The target is a DUF1840 domain-containing protein from Burkholderiales.

Target sequence: MLYKFKSKATGDLIMLEPNGRRVLQLIGKSPDPTGIIQPAQMPAAIAALEAAVAQEEAEHKAAEQEAEAKGEKLPPKADTVSLRQRAVPFIDMLRRSEAAGHDVVWGV

Starting minibinder sequence: SRIVRIIDRYFPRYEELRRRLREVEGRDEREARRLERAIDRLVEEMLEELQRAAREEGVHELDGLGVAISRDELMRKLEAYRRRHS

The predicted pose of the binder on its target:
């Protein structure tokens, strides 16, 4: 399934299913084919995404420090796209939509 | 590869719709909106096929396309992928 997010404040934003599901779950939305994020919900959604990004980066840093202390090298990640890279365009959409007072919708 | 064949099947159709859109922009607003929706549907259809093919073949290079992007940037990235793998 493909997610296409729409807002009157921005251009449309396209996410493939794995990224769209992850982002929606992080902000507490069911990964349903249709949905809405209202401006009142956007500050909490942005905070949740930023917190998840910070957590992933902290976990990666902790893993690097542990490997360094043991004289080891972390194995390469199978997934080369970070959560930050996946989330930043959506956070930008939410910030602009909140500032303009417009909903973000998908599936319509 | 299957991914390149999907891109090759969709790109001529995309280019034709984009050409028609340019011909009517600023002149026939109703037709321009109709063409924009047709382009959106075509791109969504192509991406669903690409996602399925990439998953089934274990291709990870397209994972960057799972990042939220505009339609125009997405099409440019797919064209670059095609050139690298043609």
């Amino acid at each position: 399934m493909l997610y296409k997010f729409k807002s009157k404040a921005t251009g449309d934003l396209i996410m493939l299913e794995p990224n769209g599901r992850r982002v929606l779950q992080l902000i507490g939305k069911s990964p349903d084919p249709t949905g809405i994020i209202q401006p009142a919900q956007m500050p909490a959604a942005i905070a949740a995404l930023e917190a998840a990004v910070a957590q992933e980066e902290a976990e990666h840093k902790a893993a690097e420090q542990e490997a360094e202390a043991k004289g080891e090298k972390l194995p390469p990640k199978a997934d080369t796209v970070s959560l930050r890279q996946r989330a930043v365009p959506f956070i930008d959409m939410l910030r602009r939509s909140e500032a303009a007072g417009h909903d973000v919708v998908w599936g319509v | 590869s299957r991914i390149v064949r999907i891109i090759d099947r969709y790109f001529p159709r995309y280019e034709e719709l984009r050409r028609r859109l340019r011909e009517v922009e600023g002149r026939d607003e109703r037709e321009a909106r109709r063409l924009e929706r047709a382009i959106d549907r075509l791109v969504e259809e192509m991406l669903e096929e690409l996602q399925r093919a990439a998953r089934e073949e274990g291709v990870h290079e397209l994972d960057g396309l799972g990042v939220a992007i505009s339609r125009d940037e997405l099409m440019r990235k797919l064209e670059a992928y095609r050139r690298r793998h043609s």

Every structure and effect here is a computed prediction, unconfirmed by experiment.

What is the predicted effect of V67D on binding? Positive. The binder's loop residue Val67 only grazes the target, whereas aspartate hydrogen-bonds to target Asn19 and the Leu16 backbone and rests against Arg86. A polar side chain seems to suit these polar partners, and this variant becomes the current lead.

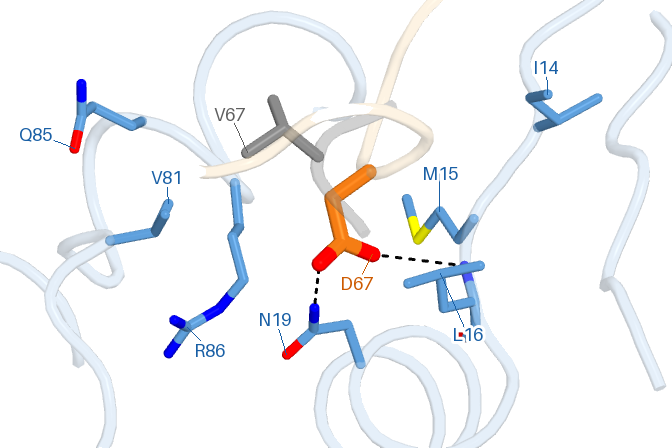
V67D near target Leu16, Asn19 and Arg86, with the old side chain gray, the new one orange and target residues blue. Only one of the repeated predictions is pictured each time, with dashes for its possible hydrogen bonds; a bond that most other predictions lack is treated as absent in the text.

If G64L/L65F/D67T/A68M were the only difference from the current lead, would predicted binding stay the same? No, it would decrease. The variant has no reliable placement on the target. These loop substitutions add bulk and remove the hydrogen-bonding aspartate, but their effects cannot be separated. They are dropped.

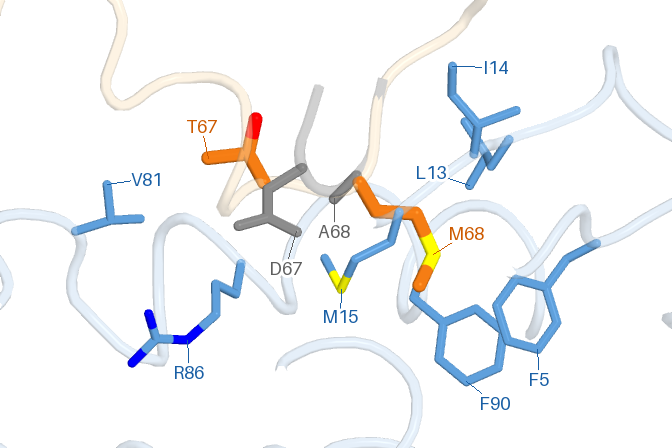
A68M and D67T near target Ile14, Met15 and Arg86.

Does L47D/G64M/D67K/S70P help or hurt in the prediction? It hurts greatly, leaving the binding arrangement uncertain. The binder's second helix loses a hydrophobic partner for target Leu2, and Lys67 would bring positive charge toward target Arg86. Either could contribute, and the lead stands.

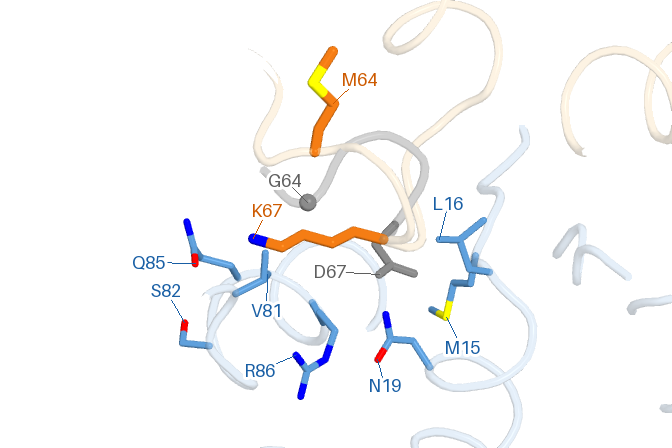
D67K and G64M, overlaid on the earlier design's pose, near target Leu16, Val81 and Arg86.

What is the computed effect of D40E/E44K/G66S/I69F? Strongly negative, with no dependable docking. In the lead, binder Asp40 pairs with target Lys4, Glu44 hydrogen-bonds to the Met1 backbone, and Ile69 lies against Ile14. With all three altered alongside Gly66, no single cause emerges, and the variant is discarded.

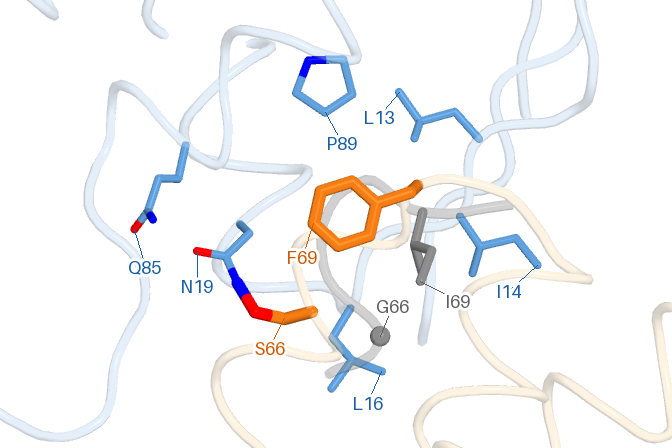
I69F and G66S near target Ile14, Leu16 and Asn19.

With E36D/S70F, would modelled binding stay the same? No, it would increase greatly. The binder's loop residue Ser70 makes little contact, but phenylalanine settles against target Gly11, Leu13, Pro89 and Met93, a largely nonpolar patch. In the second helix, Asp36 keeps the salt bridge to target Lys4 and adds one to Lys6, though it lies near the like-charged Asp12. Binder Arg71 also gains a salt bridge and a backbone hydrogen bond to that Asp12. Both substitutions are carried forward.

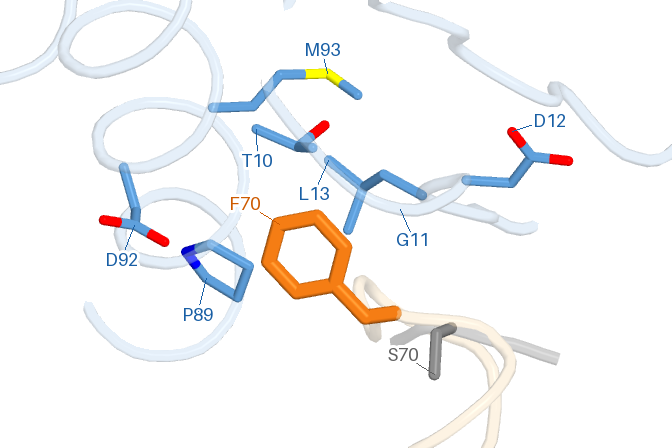
S70F near target Gly11, Leu13, Pro89 and Met93.

Is F70M/L74I predicted to help or hurt? It hurts badly. Methionine still reaches target Leu13 but loses Pro89 and Met93, while position 74, in the binder's third helix, just brushes target Ile14 either way. The lost ring is the likelier cause, though it is not isolated here. Neither substitution is kept.

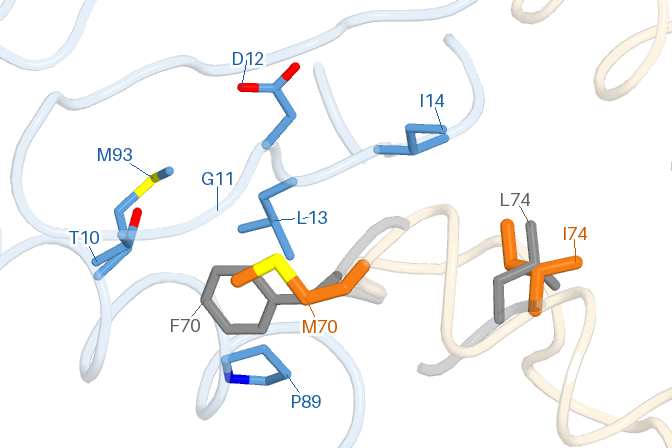
F70M and L74I near target Leu13, Ile14, Pro89 and Met93.

What is the predicted effect of F70V alone? Strongly negative. Valine only skims target Asp12 and Leu13, and binder Arg71 loses its salt bridge. Being hydrophobic is apparently insufficient without the reach to cover the patch, so Phe70 stays.

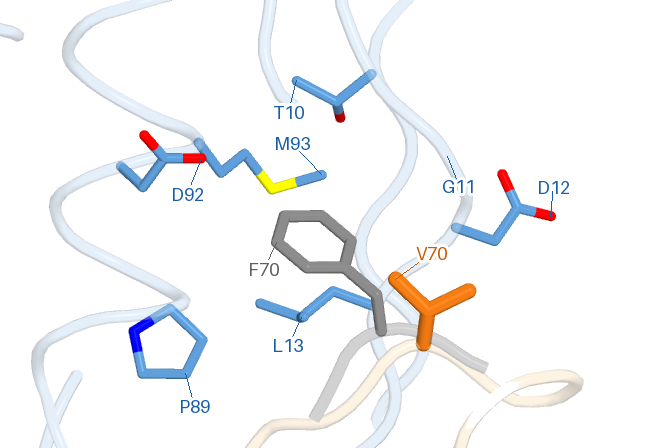
F70V near target Asp12, Leu13, Pro89 and Met93.

If F70K were the only change, would computed binding hold steady? No, it would fall sharply. Lysine is long, yet it also misses target Pro89 and Met93, and binder Arg71 loses its backbone bond to target Asp12. A flexible, charged chain is probably a poor replacement for a flat, nonpolar ring. The lead is unchanged.

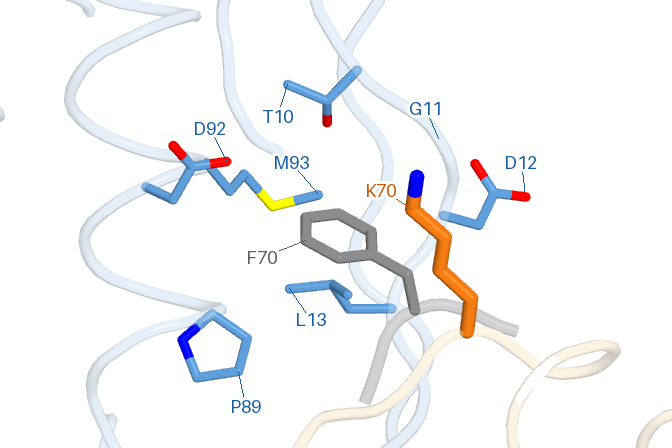
F70K near target Asp12, Leu13, Pro89 and Met93.

Does A68K/F70W help or hurt in the model? It hurts severely, and no trustworthy complex forms. Tryptophan may be too large for the patch, or lysine may be unwelcome where binder Ala68 meets target Met15 and the positive Arg86. The pair is rejected without telling us which.

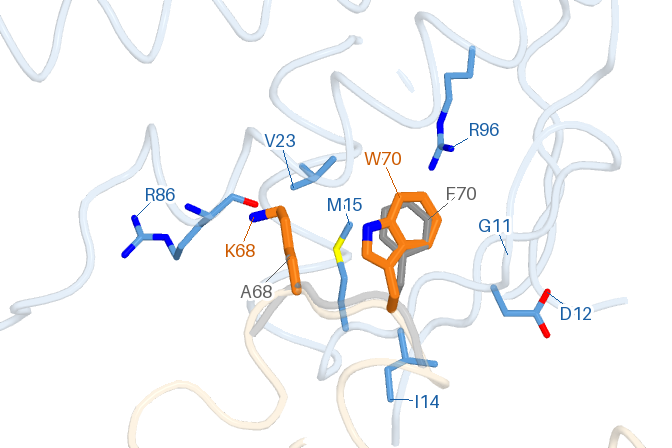
F70W and A68K near target Gly11, Met15 and Arg86.

What does D36Y do to predicted binding? It weakens it greatly. Tyrosine gives up the salt bridges to target Lys4 and Lys6 and makes only glancing contact. Pairing with the lysines appears to outweigh any repulsion from target Asp12, so binder Asp36 remains.

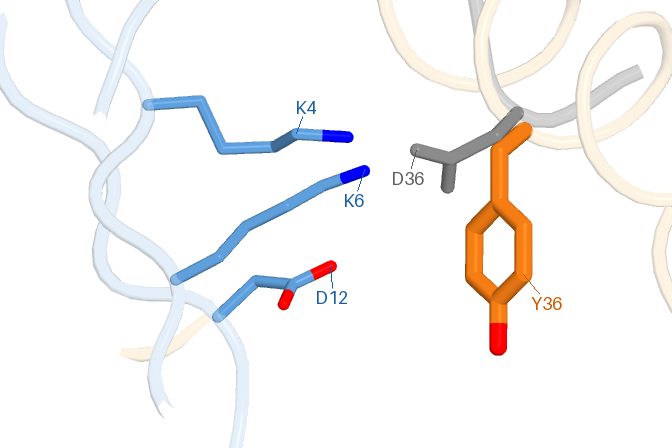
D36Y near target Lys4, Lys6 and Asp12.

Would D63R/A68G leave predicted binding unchanged? No, it would increase. Arg63, in the binder's loop, sits loosely near target Asp79, while Gly68 gives up alanine's packing against target Met15 and Arg86. Elsewhere, binder Leu47 and Glu48 come to rest on target Leu16. The direct contacts explain little, though charge attraction or a more flexible loop might contribute. This becomes the current lead.

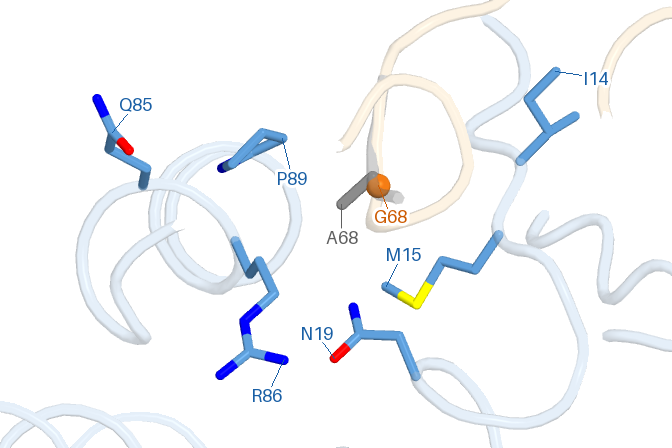
A68G near target Met15, Arg86 and Pro89.

Is D67L/F70H expected to help or hurt? It hurts considerably. Leucine keeps the binder's backbone hydrogen bond to target Asn19 but removes the negative charge near Arg86. Histidine hydrogen-bonds to the target backbone at Gly11 and Asp12, yet lets go of Pro89 and Met93, and binder Arg71 loses both its bonds to Asp12. The new polar contacts seem inadequate compensation, and the lead stays.

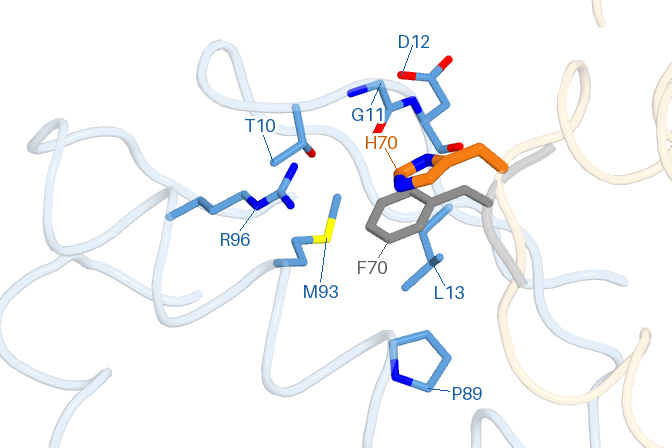
F70H near target Gly11, Asp12, Pro89 and Met93.

What is the modelled effect of E44R/L47V/I69L/L74N? Strongly negative, with the binder's position unresolved. In the lead, binder Glu44, Leu47 and Ile69 cover target Met1, Leu2, Leu16 and Ile14. Reversing a charge while reshaping this packing may disrupt the fit, and the set is dropped.

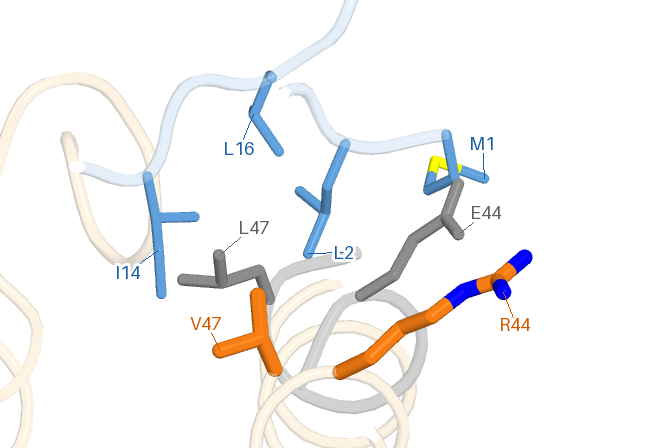
E44R and L47V near target Met1, Leu2 and Leu16.

With V43F/E48I/Q51E/H85N, would computed binding be the same? No, it would increase. In the binder's second helix, Phe43 reaches target Ile14, which valine hardly touches, although binder Ile69 loses its packing there. Ile48 replaces a charged side chain against target Leu16, while Glu51 and Asn85 make no lasting contact. Better hydrophobic coverage is a plausible reason, and all four pass into the current lead.

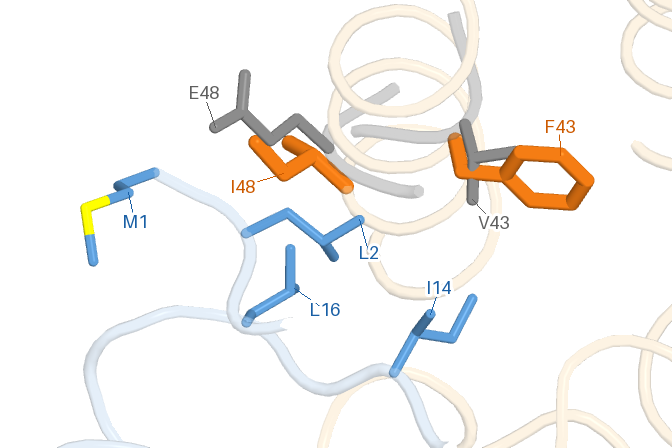
V43F and E48I near target Ile14 and Leu16.

Does R55A/R63G/D67E/R71Y help or hurt predicted binding? It hurts. In the lead, binder Arg55 and Arg63 both form salt bridges with target Asp79, and Arg71 forms one with Asp12. All three vanish. Glu67 gains a salt bridge to target Arg86 and Tyr71 leans on Ile14, but these apparently fall short. The variant is set aside.

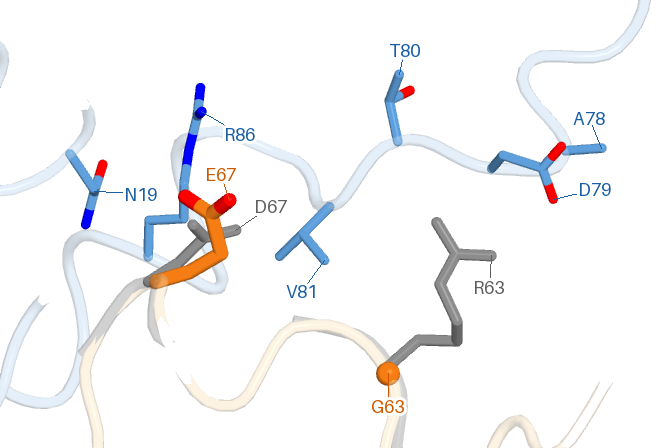
D67E and R63G near target Asn19, Asp79 and Arg86.

What is the predicted effect of F43L/R71M? Neutral. Leucine largely withdraws from target Ile14, but binder Met71 and Ile69 now pack there. Methionine keeps the backbone bond to target Asp12, losing the salt bridge but also the like-charge approach to Lys4. Gains and losses may cancel, and the lead is retained.

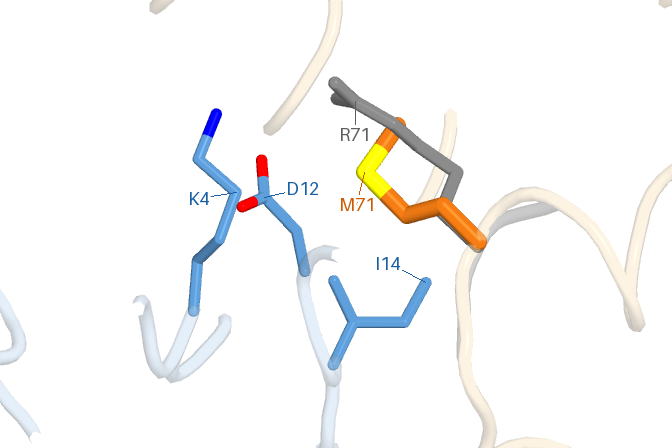
R71M near target Lys4, Asp12 and Ile14.

The best design overall is therefore the lead that acquired V43F/E48I/Q51E/H85N, on top of V67D, E36D/S70F and D63R/A68G. It has a confidently modelled interface and is predicted to bind far better than the start.

Final sequence: SRIVRIIDRYFPRYEELRRRLREVEGRDEREARRLDRAIDRLFEEMLIELERAAREEGVHELRGLGDGIFRDELMRKLEAYRRRNS

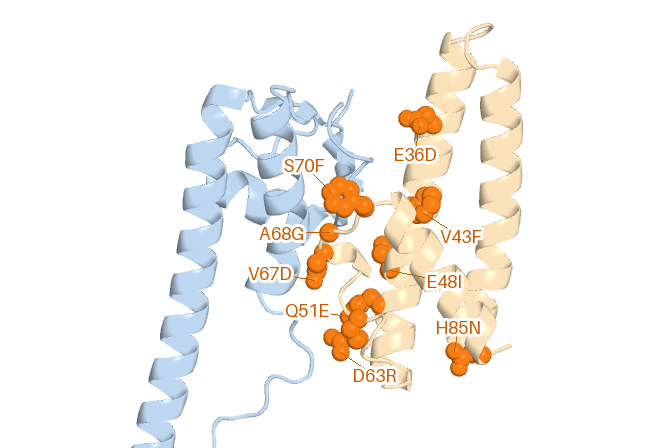
The whole final complex, with the target pale blue, the binder pale orange and side chains that differ from the start as orange spheres.

So what does this target want? The predictions most clearly favor phenylalanine at binder position 70, spanning target Leu13, Pro89 and Met93. Valine and lysine each do far worse there, as do the combinations containing methionine, histidine or tryptophan. Around it, binder residues 66, 69 and 71 pair backbone to backbone with target Leu16, Ile14 and Asp12. The favored loop also has aspartate at 67, beside target Asn19 and Arg86, and a small residue at 68.

Along the binder's second helix, the predictions favor acids at 36 and 40 facing target Lys4, glutamate at 44 by Met1, and hydrophobic side chains at 43, 47 and 48 over Ile14 and Leu16. Binder arginines at 55 and 63 complement target Asp79, while the one at 71 appears more replaceable. Several of these preferences rest only on grouped substitutions. The changes to avoid are losing the Phe70 ring, trading the acid at 36 for tyrosine and, less certainly, putting positive charge at 44, 67 or 68.